# Substitutions at a nanobody interface with acylphosphatase

The surface considered here, on an acylphosphatase from Acidobacteriota, consists of exposed helical residues, the loops adjoining them and a short stretch of strand. It presents a mixture of aromatic, aliphatic and polar side chains to the binder, a nanobody.

Target sequence: MSAYRYFVKGRVQGVGYRYFVLQEAEALGIAGFARNLPDGRVEVVAEGPDEALGRFEDRLRQGPAFATVSTVERVDSAPRGDAGFHIR

Starting nanobody sequence: EVQLLESGGGLVQPGGSLRLSCAASGFTFSKRIMSWVRQAPGKGPEWVSAISRRGTLTDYADSVKGRFTISRDNSKNTLYLQMNSLRAEDTAVYYCAKLALINGRYIYYRGQGTLVTVSS

The predicted pose of the binder on its target:
């Protein structure tokens, strides 16, 4: 089990990105949340098994068809014990 | 095999309302996040709204927030879009869509669409 905080930059707001993230998190068993930041980035807090988080991170970098992901910054985080994955 | 069939489009005056429906088959509807996508004449496609599997979470493009409401009925395999306070810029073909992973790329798998025309 690992936990990370991601900051996703690009054309990622108003294009369904957070719902893409929710779908992938549910499919991979990732807990946490995604939210839009005032500066145009999307913040993703995630925790789960290491293998699942690796796949999840690859999905964040790809994004859905209407999004353009330019960078994904990752910061180590302490596990929070979140139940499920949410949009904030 | 996967089928998405949109209906409910038509000609409406500015300020009017329409309700779109989408009948889904060929997949487990209740296990999929669903979206509406639209394409105005001469423009690229635009994401409009999405709804979680159980219908408890929704989100909208800024251009439609407060005017459009997405909903679903999993017992009927049907997705809805209630469109109020319609404007000329809402004129588009509206597509019911699900996100699919095809050849390593995420795309919106969509139906034929239903035309909404907002004109005086």
């Amino acid at each position: 089990m690992s936990a990370y905080r991601y900051f996703v930059k690009g054309r990622v707001q108003g294009v369904g990105y957070r719902y893409f993230v929710l779908q992938e998190a549910e499919a991979l068993g990732i807990a946490g949340f995604a939210r839009n930041l005032p500066d145009g980035r999307v913040e993703v807090v995630a925790e789960g098994p290491d293998e699942a988080l690796g796949r999840f991170e690859d999905r964040l970098r790809q994004g859905p068809a209407f999004a353009t992901v330019s960078t994904v910054e990752r910061v180590d985080s302490a596990p929070r014990g979140d139940a499920g994955f949410h949009i904030r | 095999e996967v089928q998405l069939l949109e209906s409910g489009g038509g000609l409406v005056q500015p300020g009017g309302s329409l309700r779109l429906s989408c009948a889904a088959s060929g997949f487990t509807f209740s296990k999929r996040i669903m979206s509406w996508v639209r394409q105005a004449p001469g423009k690229g496609p635009e994401w409009v709204s999405a709804i979680s599997r159980r219908g408890t979470l929704t989100d909208y493009a800024d251009s439609v927030k407060g005017r459009f409401t997405i909903s679903r009925d999993n017992s009927k395999n049907t997705l809805y879009l209630q469109m109020n306070s319609l404007r000329a810029e809402d004129t588009a073909v509206y597509y019911c869509a699900k996100l699919a992973l095809i050849n390593g790329r995420y795309i919106y798998y969509r139906g034929q669409g239903t035309l909404v025309t907002v004109s005086s």

All structures and binding changes are computed rather than measured, and reflect how a predictive model judges each variant's interface. Each candidate is built on the running best and compared with it. Residues are numbered sequentially along each chain, without an antibody numbering scheme.

1. T58L replaces a small polar residue in CDR2 with a hydrophobic one. The starting design has no reliable placement on the target, so the threonine's partners are unknown. The candidate is predicted to bind more weakly and is dropped. Its own placement is also uncertain, leaving the loss unexplained.

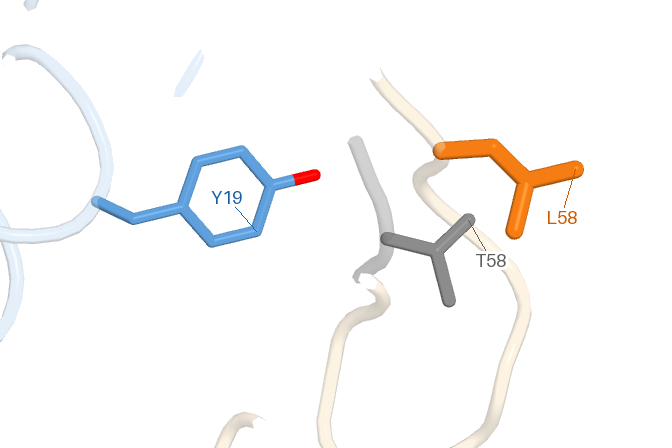
T58L is shown with target Y19, with the old side chain gray, the new one orange and the target blue. Only one of the repeated predictions is pictured each time, with dashes for its possible hydrogen bonds; only those that persist from model to model count as bonds in the text.

2. I51E puts a negative charge in place of a CDR2 isoleucine whose contacts are likewise unknown. The calculation disfavors it, and isoleucine stays. No dependable complex emerges, but this position usually faces into a nanobody's core, where a carboxylate could be costly.

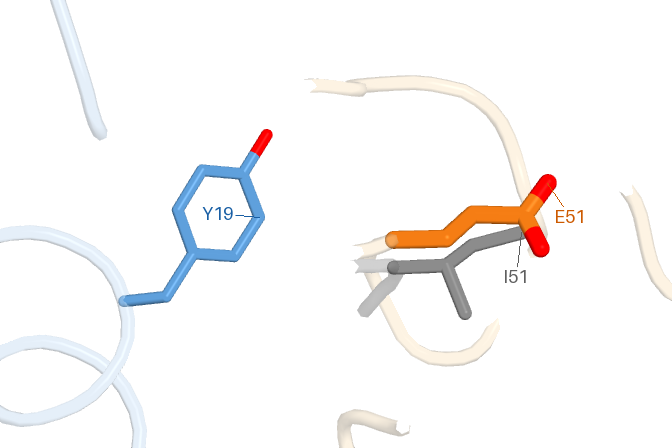
I51E is shown with target Y19.

3. A50P/L57K/D59S adds a proline and makes CDR2 more positive, at positions with no established partners. The result is a predicted loss, and the starting design stands. With the binding mode still unresolved, no single substitution can be blamed.

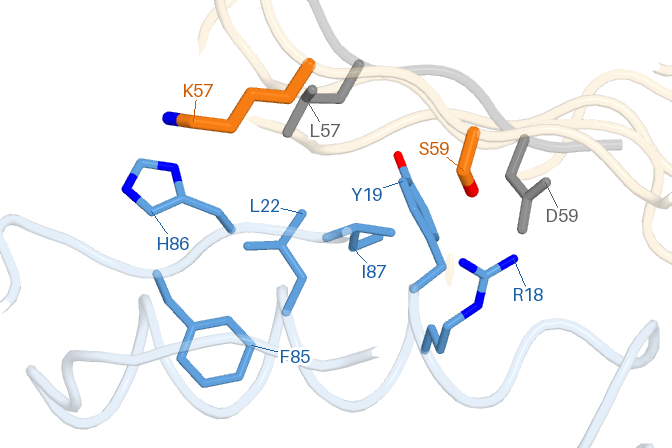
L57K and D59S are shown with target residues including R18, Y19 and I87.

4. R105Y exchanges a CDR3 arginine of unknown contacts for an aromatic residue. Predicted binding is essentially unchanged, and arginine is retained. The nanobody still has no well-defined position on the target.

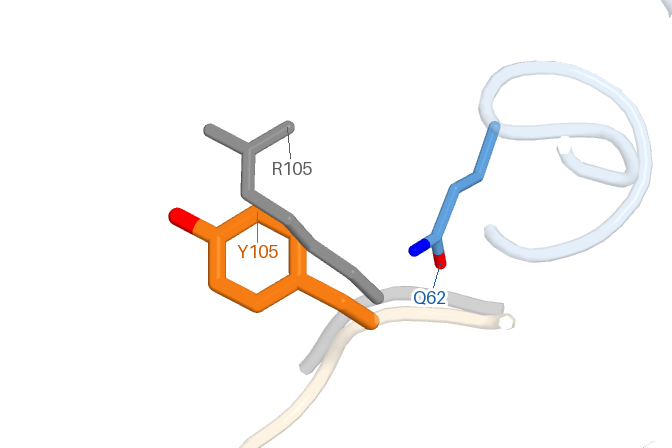
R105Y is shown with target Q62.

5. R53I replaces a CDR2 arginine, also without assigned partners, with a branched hydrocarbon. This candidate is disfavored by the calculation and set aside. Its modelled complex is too uncertain to supply a reason.

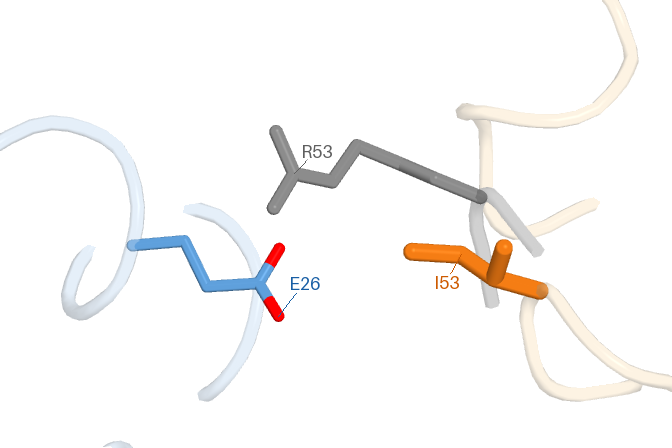
R53I is shown with target E26.

6. I33V/L57E shortens a CDR1 side chain and introduces an acid into CDR2, where neither old residue has known contacts. The candidate is predicted to bind more tightly and becomes the running best. The nanobody now takes a defined position: V33 nestles against target Y19, L22 and Q23, while E57 touches target Y19 and I87 and hydrogen bonds to the backbone of the latter. A better fit against the helix or the polar link to the strand could be responsible, but their effects cannot be separated.

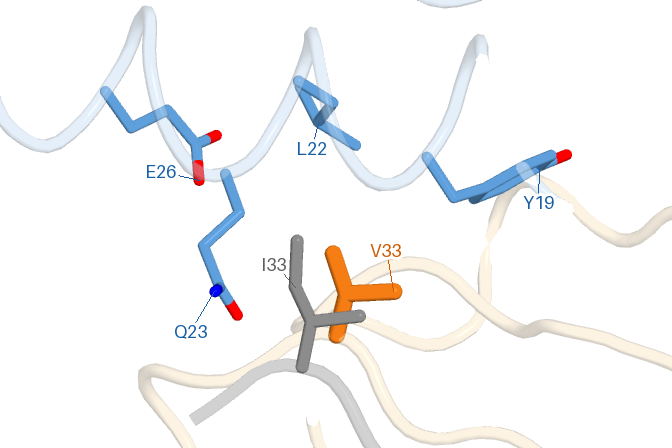
I33V is shown with target Y19, L22, Q23 and E26.

7. S52V/D59W enlarges two CDR2 residues. S52 only grazes target Y19 and L22, whereas D59 forms a salt bridge with target R18 and rests against Y19. A large predicted loss follows, and both substitutions are discarded. The defined placement disappears, plausibly because the charge pair is removed or the added bulk crowds Y19.

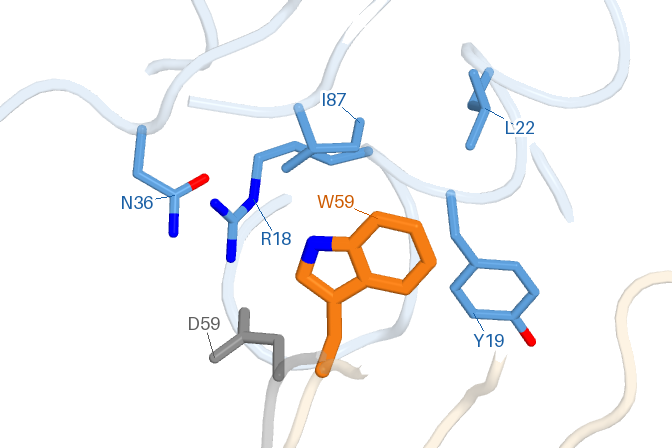
D59W is shown with target residues including R18, Y19 and L22.

8. R32Y/A50W/R53K spans CDR1 and CDR2. R32 brushes target Q23, A50 sits against target Y19, and R53 makes a salt bridge with target E26. The calculation strongly disfavors the combination, which is not kept. The complex again becomes uncertain. Tryptophan may not fit where a methyl group meets Y19, although the other substitutions could contribute.

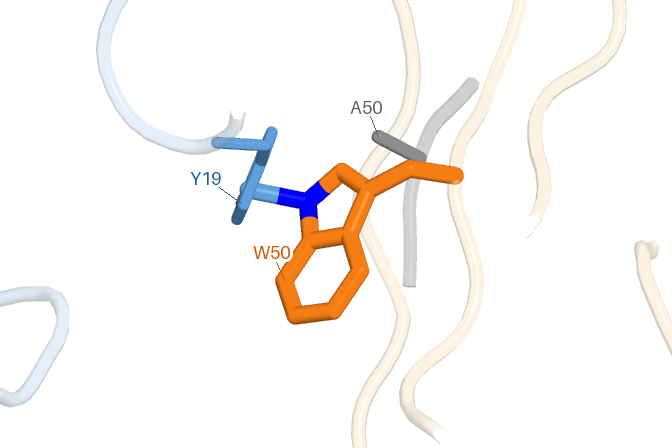
A50W is shown with target Y19.

9. A50R/Y106R introduces arginine at two sites. A50 adjoins target Y19, while Y106 in CDR3 lies against target F20, E24 and Q62, hydrogen bonding to E24. This candidate is predicted to bind much more weakly, so the running best stands. No new contacts can be trusted, but crowding at position 50 and loss of the ring at 106 are both reasonable explanations.

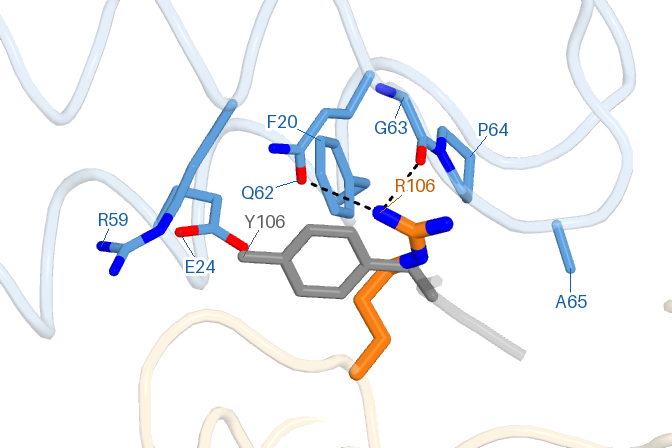
Y106R is shown with target residues including F20, E24, R59 and Q62.

10. T58H places an imidazole at a CDR2 position that hydrogen bonds to target Y19 through its backbone. The predicted gain is large, and the substitution is carried forward. H58 makes the same backbone bond and acquires no new partner, so direct contacts do not explain the gain. An effect on the conformation of CDR2 is possible.

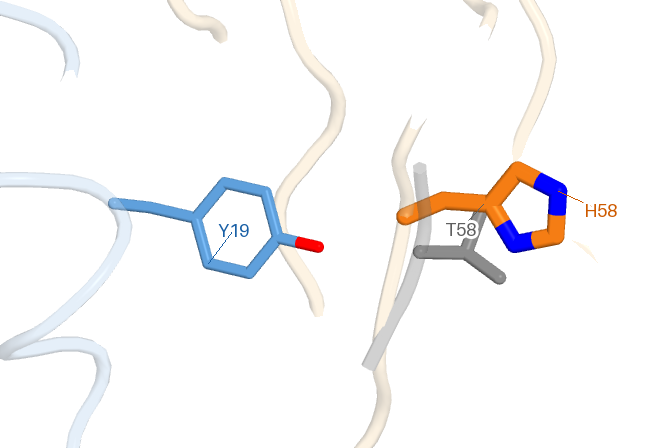
T58H is shown with target Y19.

11. S52I puts a bulky, branched side chain in place of the serine that skims target Y19 and L22. It is strongly disfavored by the calculation, and serine is kept. I52 does press against Y19, but binder V33 loses contact with L22, and binder Y106 loses its main-chain hydrogen bond with target A65. The extra volume may act as a wedge, improving a local contact while displacing other parts of the interface.

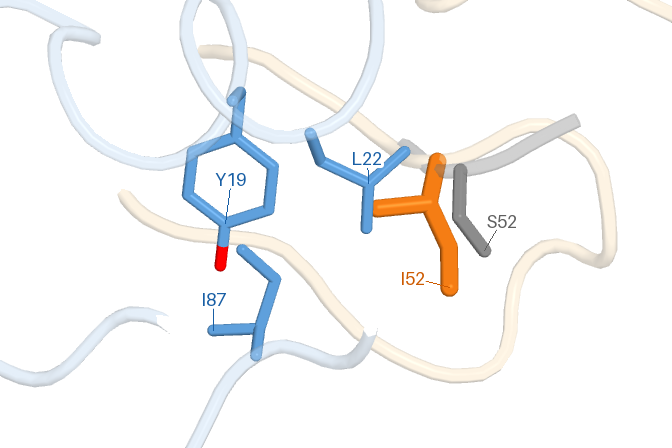
S52I is shown with target Y19, L22 and I87.

12. V33T/Y106N makes two contact residues more polar. V33 meets target Y19, L22 and Q23, with a hydrogen bond from its backbone to Q23. Y106 now lies across target F20, E24, R59 and Q62, hydrogen bonding to E24, R59 and, backbone to backbone, A65. The outcome is a large predicted loss, and neither substitution is retained. Both backbone bonds survive, but T33 keeps close packing only with Y19, and N106 only with F20. A new hydrogen bond from N106 to Q62 and a contact between binder Y108 and target P64 apparently cannot make up for the reduced coverage.

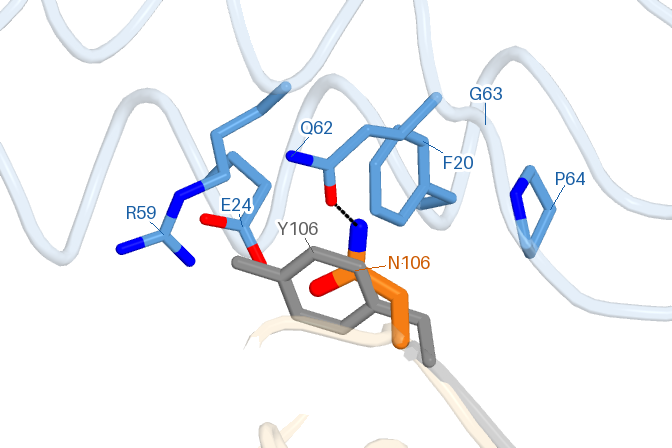
Y106N is shown with target residues including F20, E24, R59 and Q62.

13. Y106F removes just the hydroxyl from the tyrosine that hydrogen bonds to target E24 and R59. The calculation favors this candidate, making it the running best. Those bonds are gone, yet F106 still covers target F20, E24, R59 and Q62 and keeps the backbone bond with A65. The ring therefore seems to supply the useful contact, while the hydroxyl's bonds may not repay the cost of taking it out of water.

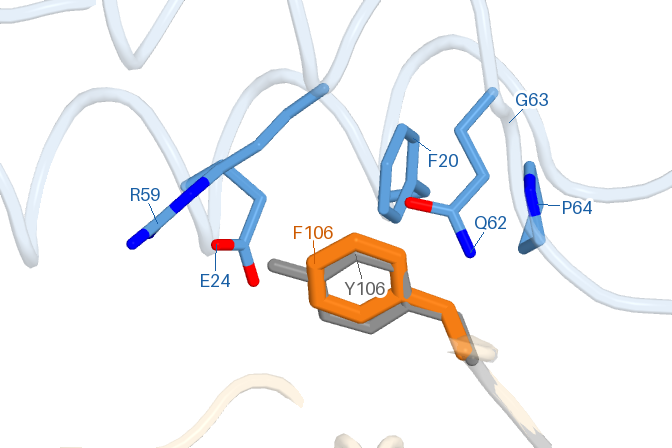
Y106F is shown with target residues including F20, E24, R59 and Q62.

14. R32K/F106Y/I107G exchanges a basic residue in CDR1, restores the hydroxyl and removes the next side chain in CDR3. Beforehand, R32 leans on target Q23 and hydrogen bonds to it, F106 holds the contacts just described, and I107 scarcely reaches target A65. The candidate is predicted to bind more tightly, and all three substitutions are adopted. K32 and G107 make only marginal contact with Q23 and A65, respectively, while binder L99 now settles against Q23. Y106 regains its hydrogen bond to target R59 but no longer touches E24. Since phenylalanine is preferred when compared alone, the gain may come from room made near Q23 or a more flexible CDR3, though neither is isolated.

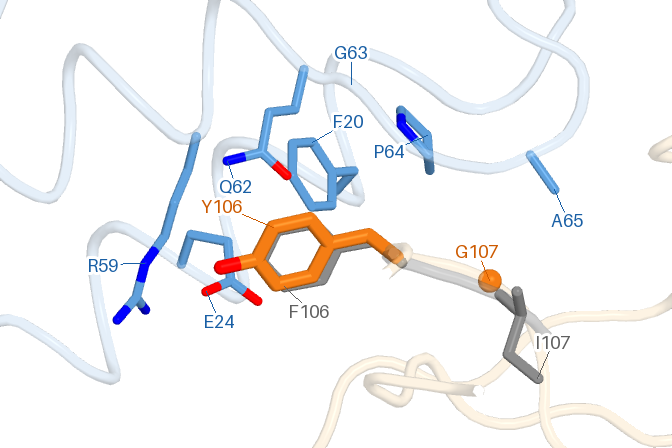
F106Y and I107G are shown with target residues including F20, R59, Q62 and A65.

15. V33Y/A50V/S52T enlarges three residues around target Y19. V33 contacts it along with target L22 and Q23, A50 abuts it, and S52 touches it lightly. Predicted binding is much weaker, and the candidate is rejected. V50 and T52 meet Y19, but Y33 leaves it and extends to hydrogen bond with target E26. Although binder Y106 recovers E24, binder R53, E57 and L99 lose their close packing with target E26, I87 and Q23, respectively. The combined bulk probably shifts the nanobody on the helix.

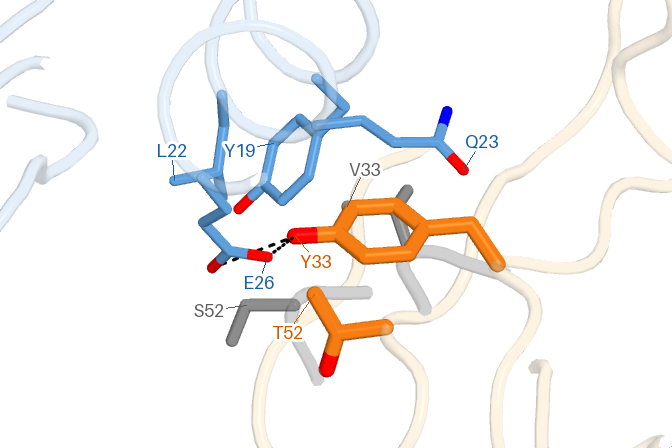
V33Y and S52T are shown with target Y19, L22, Q23 and E26.

16. A50S/D59E adds a hydroxyl and a methylene to two residues that contact target Y19, with D59 also paired to target R18. The calculation returns a large predicted loss, leaving the running best unchanged. These interactions all persist, and binder E57 even gains a hydrogen bond to the backbone of target I87, so the contacts do not account for the result. Burial of the hydroxyl or a less favorable salt bridge geometry remains conjecture.

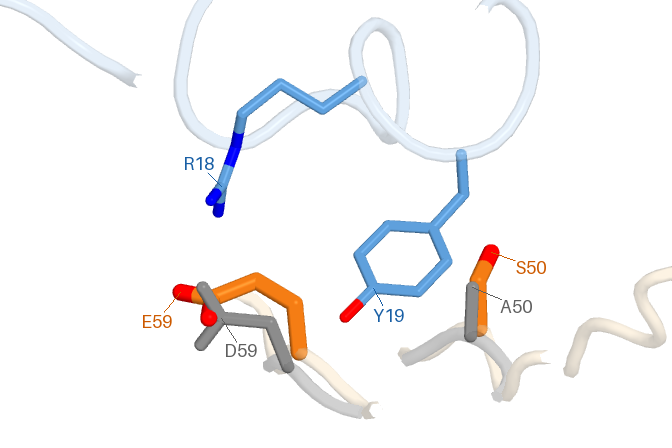
A50S and D59E are shown with target R18 and Y19.

The best design overall is candidate 14, which carries R32K/I33V/L57E/T58H/I107G relative to the start. It is predicted to bind far more tightly than the starting nanobody, through a confidently modelled interface.

Final nanobody sequence: EVQLLESGGGLVQPGGSLRLSCAASGFTFSKKVMSWVRQAPGKGPEWVSAISRRGTEHDYADSVKGRFTISRDNSKNTLYLQMNSLRAEDTAVYYCAKLALINGRYGYYRGQGTLVTVSS

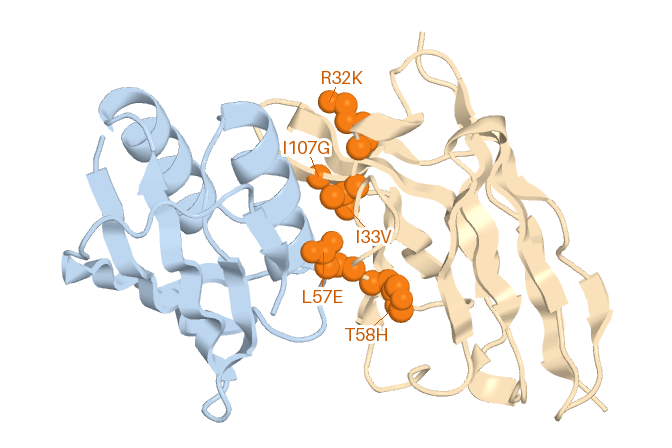
The final complex is shown with the target pale blue, the binder pale orange and the side chains that differ from the start as orange spheres.

Against this target, the predictions favor compact side chains around the helical residue Y19: valine at binder position 33, alanine at 50 and serine at 52. Charged residues border this patch, with binder D59 paired to target R18, binder R53 paired to target E26, and binder E57 reaching target H86 and I87. Histidine is favored at 58, although only its backbone makes an identified contact.

Around target F20, the predictions favor an aromatic ring at binder position 106, with the hydroxyl dispensable, accompanied in the best design by L99, G107 and, near target Q23, K32. Hydrophobic and aromatic residues complete the modelled interface, as binder Y108 and the framework residues V37, P45 and W47 surround target F66, though no candidate tests them. The changes to avoid, as computed, are added bulk at 52 and, on the less direct evidence of combined substitutions, larger or more polar residues at 33 and 50, replacement of D59, and loss of the ring at 106.